Client: How can a nanobody grip a site where greasy helical side chains lie among charged residues and glycine-bearing loops?

Consultant: It has to cover the nonpolar surface while leaving polar groups with partners or water. Here the target is the receiver domain of a response regulator protein from Haloarculaceae. All structures and binding effects are computed estimates, untested by experiment.

Client: I number each chain sequentially, without an antibody scheme.

Target: MAIEVLVVDEEADVLDITETFLDRQDGLSVTSEMDPERAAERIIDGECDAVVSDLTMPDLNGLELCQRVREAGREVPFFLFTGRDETEIDDSPGKECVTGFVRKGTGTEQYETLAENIRNAVA

Starting nanobody: QVQLVESGGGLVQAGGSLRLSCAASGRTSSEGFMGWFRQAPGKEREFVAVVVVATGETDYAHSVKGRFTISRDNAKNTVYLQMNSLKPEDTAVYYCAVFEIDEGGRLKIYWGQGTQVTVSS

Here is the predicted structure of the unmutated complex.
């Protein structure tokens, strides 16, 4: 049975690429959402087993999204997937909310890392 | 700003071959990856092949594996797609793509204008 992953990013091309490479990973079924407010609703309603979210989004950033989900009582594995270095968010409110952090940008291995982290967290 | 120019598309009979080229100019990164995607009429753009810039490692969509080969000329910032044993279902506009991380940590994807490949039976 596949792990249902929701990918959240405001950029449609990035969602398409992320879906493409994550869907190739064993045991994952990927859907996407461009609107973090709708993403929050879908996560709170139990529509996914894990979340992969961009950090930098207008209106509701990835840390704020995670905080909202946790405030609603959802403990779903939640990963940030961003080109920023993790140390750039060390002092940010809500950093302790997320399950993990994967940096974008050094090839396709980042998607394998995401998949392994998700499988480990859901298991 | 990265600029991409594809070439090599055209009309070919089923079973034939074509070689696509994509020349990247402007600012390019030693990190990230370059690849090919395609879009058939009425369908969503789909992944075809990718090469990791730093390592030269490649990956392919299942539907083209064994028939298509991606390669790169580091000196010219050019990626190639050798397409063999072409089928009518390979008919599509083929797009080159380059992936880059901007100053704000966001993934940026640059697309070429596309080159038409038509495979007739």
């Amino acid at each position: 049975m596949a792990i249902e992953v929701l990918v959240v990013d405001e950029e449609a091309d990035v969602l398409d690429i992320t879906e493409t490479f994550l869907d190739r990973q064993d045991g994952l079924s990927v859907t996407s959402e461009m609107d973090p407010e709708r993403a929050a609703e879908r996560i709170i309603d139990g529509e996914c087993d894990a979340v992969v979210s961009d950090l930098t989004m207008p209106d509701l950033n990835g840390l704020e999204l995670c905080q909202r989900v946790r405030e609603a009582g959802r403990e779903v594995p939640f990963f940030l997937f961003t080109g920023r270095d993790e140390t750039e968010i060390d002092d940010s409110p809500g950093k302790e909310c997320v399950t993990g952090f994967v940096r974008k940008g050094t090839g396709t291995e980042q998607y394998e890392t995401l998949a392994e982290n998700i499988r480990n967290a859901v298991a | 700003q990265v600029q991409l120019v594809e070439s090599g598309g055209g009309l070919v009979q089923a079973g034939g071959s074509l070689r696509l080229s994509c020349a990247a100019s402007g600012r390019t990164s030693s990190e990230g990856f370059m690849g090919w995607f395609r879009q058939a009429p009425g369908k969503e753009r789909e992944f075809v092949a990718v090469v990791v810039v730093a390592t030269g490692e490649t990956d392919y969509a299942h539907s083209v594996k064994g028939r298509f080969t991606i390669s790169r000329d580091n000196a010219k910032n050019t990626v190639y797609l050798q397409m063999n044993s072409l089928k009518p279902e390979d008919t599509a506009v083929y797009y080159c793509a380059v992936f880059e991380i901007d100053e704000g940590g966001r993934l940026k994807i640059y697309w070429g204008q596309g080159t038409q490949v038509t495979v007739s039976s």

Each variant is compared with its parent, the best design so far. Binder L107, in CDR3, rests on target V14. Is predicted binding lower or higher after L107->I?

Consultant: Lower. The variant has no reliable modelled pose, so its contacts can't explain why. Branching nearer the backbone may fit poorly here. Leucine stays.

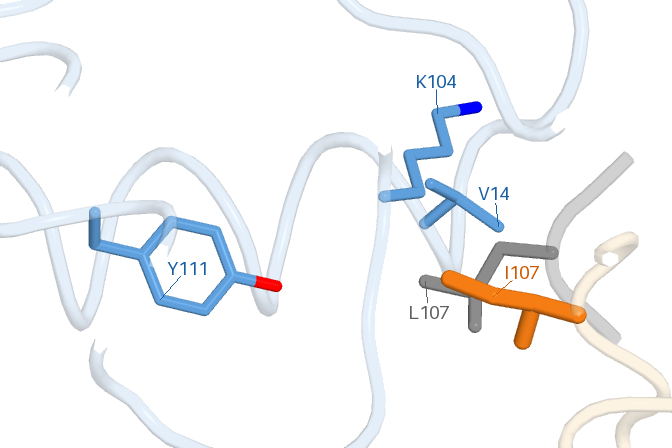
L107->I near target V14, K104 and Y111, with the old side chain gray, the new one orange and target residues blue. Throughout, dashed lines are the polar contacts of just the one model drawn; the text follows the consensus of the predictions, so the two can differ.

Client: Binder G105, in CDR3, makes a backbone hydrogen bond with target G83. Evaluate G105->L.

Consultant: No discernible effect on predicted affinity. Leucine packs on target R84, but that bond disappears, as do binder G104's bond to R84 and binder R106's packing on target T56. Gains and losses may cancel, and the parent stands.

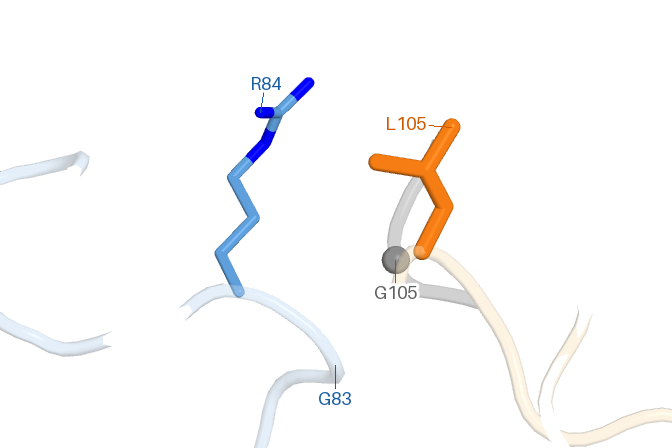
G105->L near target G83 and R84.

Client: Binder F33, in CDR1, lies against target F21, G107 and T108. True or false: F33->Y would favor binding.

Consultant: False; predicted binding is about unchanged. Tyrosine only grazes target I17, G105, G107, Q110 and Y111, so its hydroxyl seems to buy nothing. It isn't adopted.

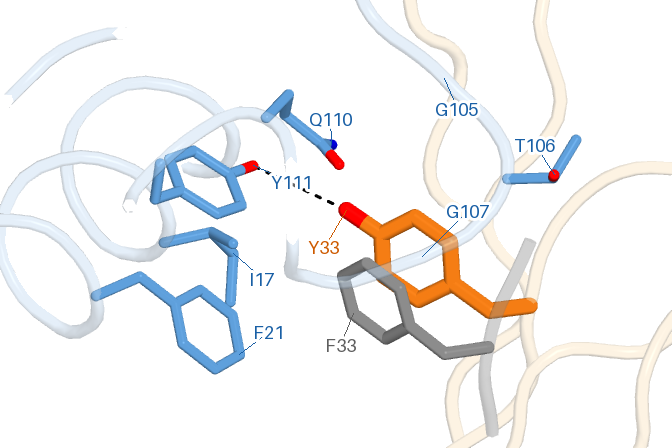
F33->Y near target I17, F21, G107 and Y111.

Client: Binder E31, in CDR1, brushes target G105 and T106. Would E31->L bind less well than the parent?

Consultant: Yes, less well by prediction, and without a dependable pose. This position may prefer a polar side chain, but no contacts support that guess. The parent is unchanged.

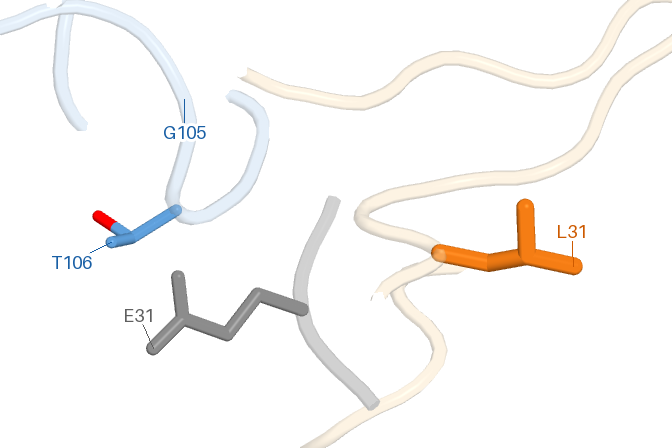
E31->L, laid onto the parent's pose, near target G105 and T106.

Client: Binder V52, in CDR2, packs on target G107, and binder G104, in CDR3, has a backbone hydrogen bond to target R84. Is V52->T/G104->D a help, a hindrance or neither?

Consultant: A predicted help, making this the new parent. Threonine keeps the G107 contact, D104 has backbone hydrogen bonds to target T56 and R84, and binder E31 gains a salt bridge with target R103. The added polar links may be responsible, though neither substitution can be credited alone.

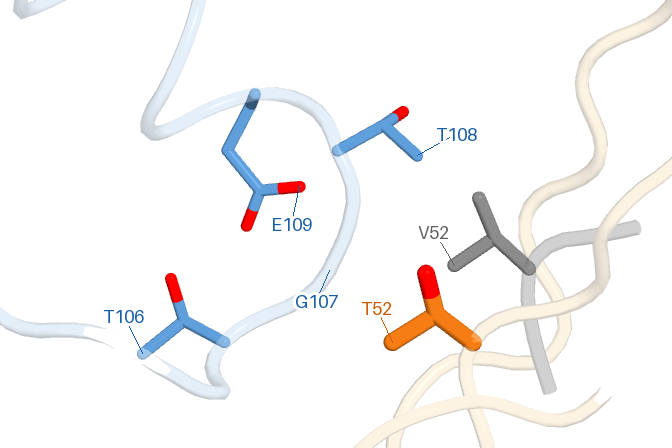
V52->T near target T106, G107, T108 and E109.

Client: Binder F33 now touches target F21 and G107. Is binding lower or higher after F33->W?

Consultant: Higher in the model, so tryptophan is carried forward. It covers target I17, F21, G107, T108 and Y111, and binder F37 reaches F21 too. The broader ring apparently outweighs the loss of binder E31's salt bridge, binder G32's backbone bond to target G105 and binder T52's packing.

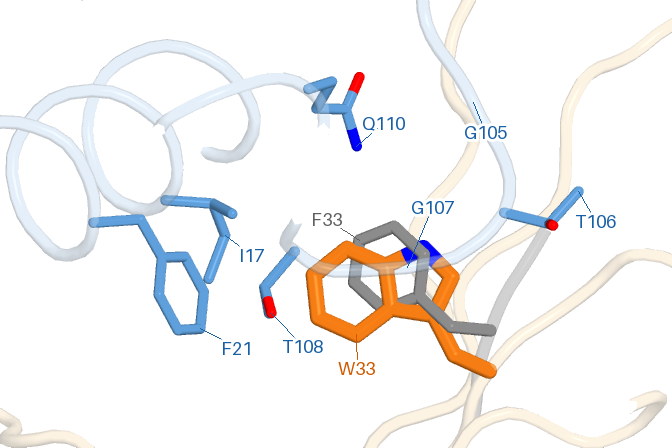
F33->W near target I17, F21, G107 and T108.

Client: Binder I109, in CDR3, sits against target D13, V14 and I17. Evaluate I109->T.

Consultant: Predicted affinity decreases. Threonine hydrogen-bonds to D13 but leaves V14 and I17, and binder F37 loses target F21. Although binder E31's salt bridge returns, polar gains probably can't replace that nonpolar cover. Isoleucine remains.

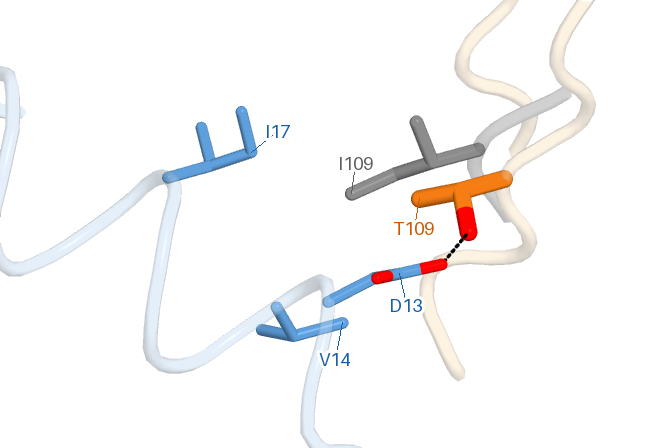
I109->T near target D13, V14 and I17.

Client: Binder E31 and G32 in CDR1, and E103 in CDR3, have no persistent target contacts. True or false: E31->R/G32->S/E103->D would favor binding.

Consultant: True, as modelled, and all three enter the parent. R31 hydrogen-bonds to the backbone of target K104, despite lying near positively charged target R103. S32 skims target T106, and D103 makes no lasting contact. The new bond may help, but the substitutions aren't separated.

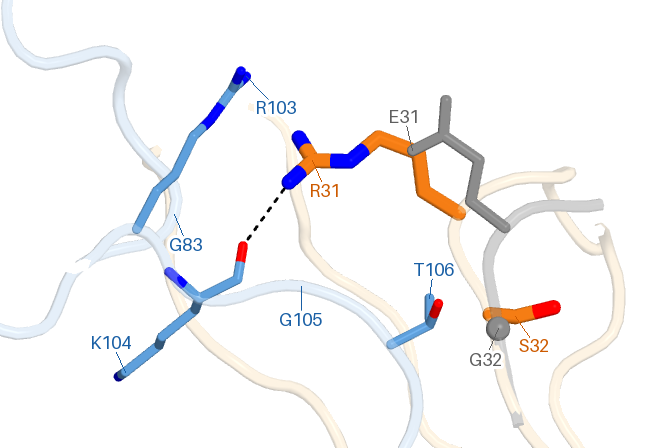
E31->R/G32->S near target R103, K104, G105 and T106.

Client: Binder E57, in CDR2, lies near the like charge of target E109. Binder D104 has a backbone bond to target T56, and binder L107 packs on target V14. Would E57->N/D104->R/L107->F bind less well?

Consultant: Yes, it is expected to, so the parent stays. N57 hydrogen-bonds to E109, F107 touches target V14 and K104, and binder W33 packs on target T108. However, R104 loses the T56 bond and scarcely reaches target R84. That loss or phenylalanine's bulk could be the cost.

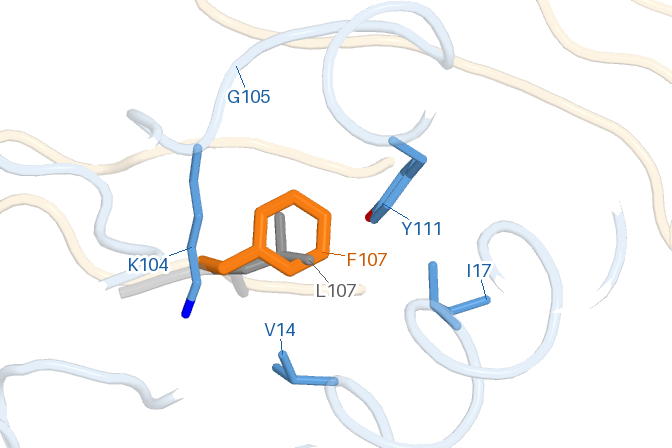
L107->F near target V14, I17, K104 and Y111.

Client: Binder F99, in CDR3, presses on target I17. What is your verdict on F99->Y: help, hindrance or neither?

Consultant: A large predicted hindrance, so phenylalanine is kept. Tyrosine still meets I17, but binder I109 no longer does. The hydroxyl may crowd a snug nonpolar spot or be buried without a partner.

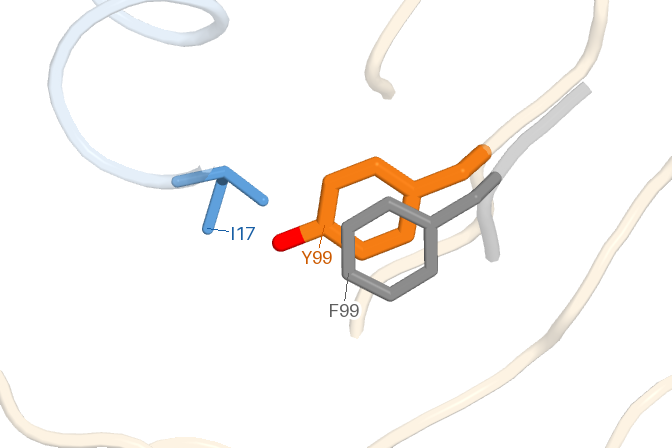
F99->Y beside target I17.

Client: With binder F99 on target I17 and binder L107 on target V14, is binding lower or higher after F99->L/L107->I?

Consultant: Much lower, by prediction, and neither is kept. L99 hardly reaches I17, while I107 touches target V14 and K104. Binder T52 gains a bond to target T106's backbone, but binder R31 loses its K104 bond and binder W33 leaves target Y111. Leucine may underfill the ring's space, though L107->I was also unfavorable alone.

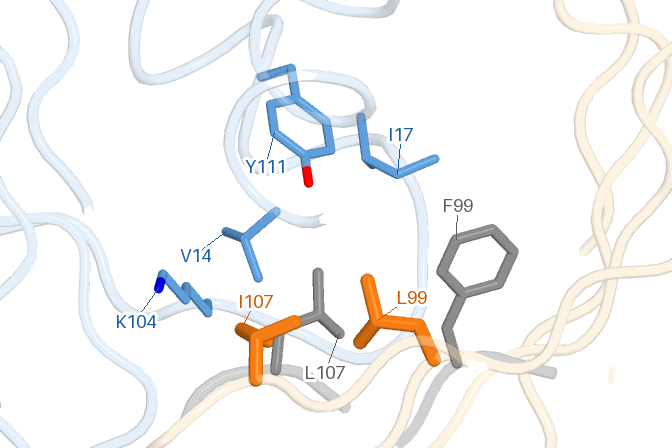
F99->L/L107->I near target V14, I17, K104 and Y111.

Client: Binder E57 is near target E109, and binder I109 covers target D13, V14 and I17. Evaluate E57->V/I109->P.

Consultant: Computed affinity decreases sharply, so the parent holds. V57 makes no stable contact, and P109 lies on target E11 and D13, away from V14 and I17. Binder W111 gains packing on D13, but binder R31 and W33 lose target K104 and Y111 respectively. As with threonine, uncovering the nonpolar pair is a plausible cause, although E57->V may contribute.

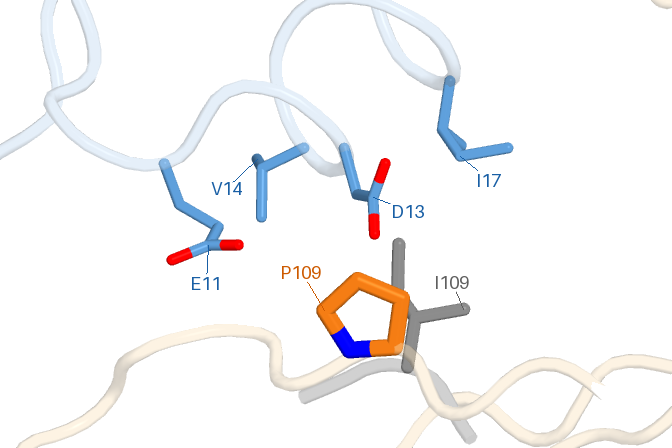
I109->P near target E11, D13, V14 and I17.

Client: Binder I101, in CDR3, rests on target G83 and K104. True or false: I101->H would favor binding.

Consultant: False; it is predicted to disfavor binding. Histidine keeps K104 but trades G83 for target G105. A flat, polar ring may suit this loop surface less well than isoleucine, which stays.

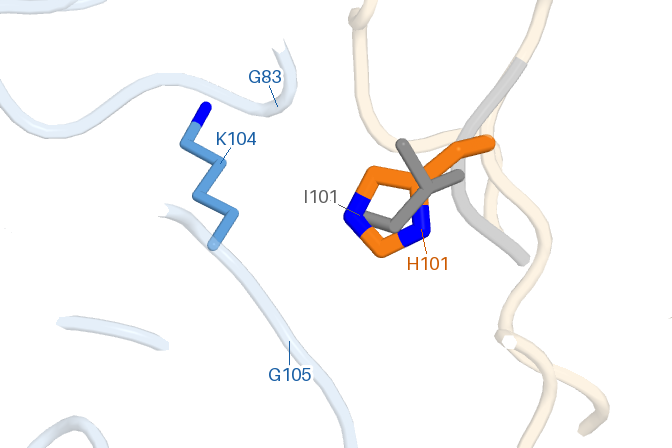
I101->H near target G83, K104 and G105.

Client: Again taking binder F99, which packs on target I17, would F99->I bind less well than the parent?

Consultant: Yes, far less well in the model, so it is dropped. Isoleucine still touches I17, and binder F47 and L107 gain target T20 and K104 respectively, so the contacts don't explain the fall. Taken with tyrosine and leucine, it suggests this spot needs phenylalanine's particular shape.

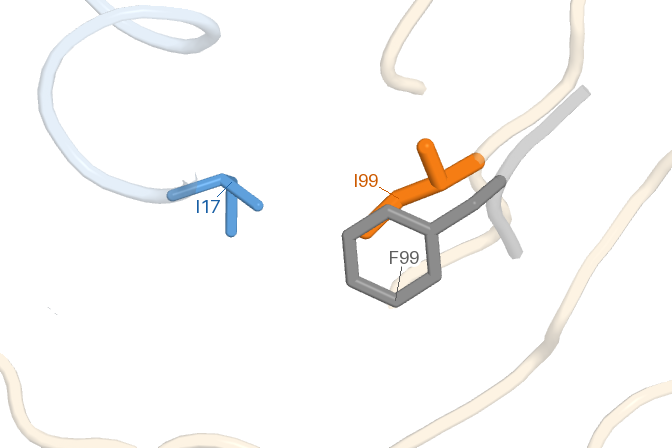
F99->I beside target I17.

Client: Binder D59, in CDR2, forms a salt bridge with target R24 and both bonds to and packs on target T108, near acidic target E112. Binder I101 touches target G83 and K104, and binder D104 has its backbone bond to target T56. Is D59->P/I101->M/D104->N a help, a hindrance or neither?

Consultant: A major predicted hindrance, and it isn't adopted. M101 and N104 preserve those contacts, but P59 merely brushes T108. Binder W33 gains a bond to target G105's backbone and loses target Y111, while binder R31 loses its K104 bond. Removing aspartate's polar links is the likeliest cause, though it isn't isolated.

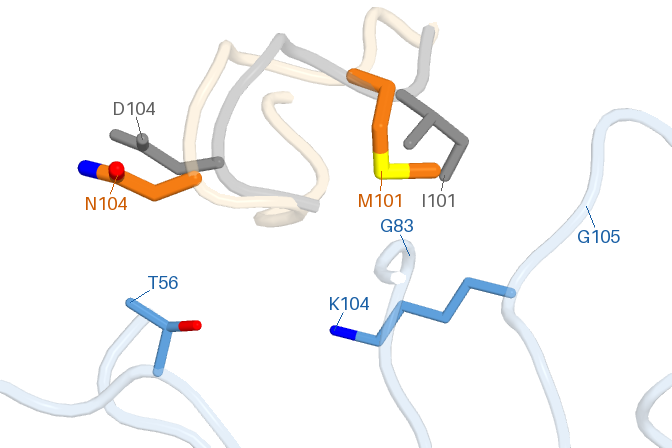
I101->M/D104->N near target T56, G83, K104 and G105.

Client: Which design is best overall?

Consultant: The one carrying E31->R/G32->S/F33->W/V52->T/E103->D/G104->D. Its modelled interface is confident, and it is predicted to bind far better than the start.

Final nanobody: QVQLVESGGGLVQAGGSLRLSCAASGRTSSRSWMGWFRQAPGKEREFVAVVTVATGETDYAHSVKGRFTISRDNAKNTVYLQMNSLKPEDTAVYYCAVFEIDDDGRLKIYWGQGTQVTVSS

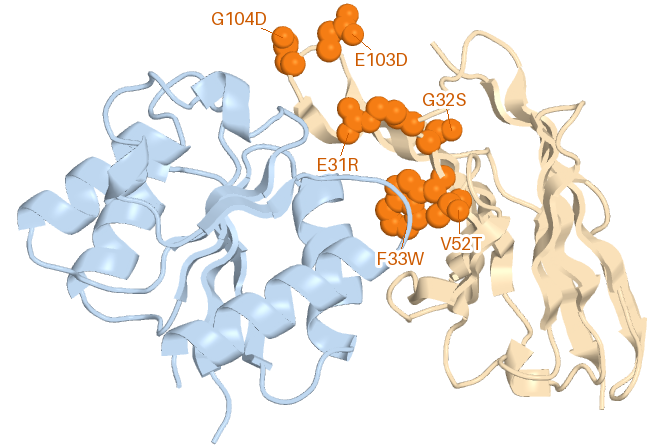
The whole final complex, with the target pale blue, the binder pale orange and side chains that differ from the start as orange spheres.

Client: What does this target want from a binder?

Consultant: The predictions favor well-fitted nonpolar cover over target V14, I17 and F21. On the binder, that means tryptophan at 33, phenylalanine at 99, leucine at 107 and isoleucine at 109, supported by framework F37 and F47. Isoleucine at 101 suits the neighboring loops.

Around that patch, the favored design pairs binder D59 with target R24, binder R106 and K108 with target E11, and binder R45 with target D13. Binder R31, D104 and G105 add hydrogen bonds involving backbone atoms. None of these links has its worth isolated.

The models argue against tyrosine or aliphatic replacements at binder 99, isoleucine at 107, histidine at 101 and leucine at 31. They also disfavor variants that pull binder 109 off target V14 and I17, even when it gains a hydrogen bond.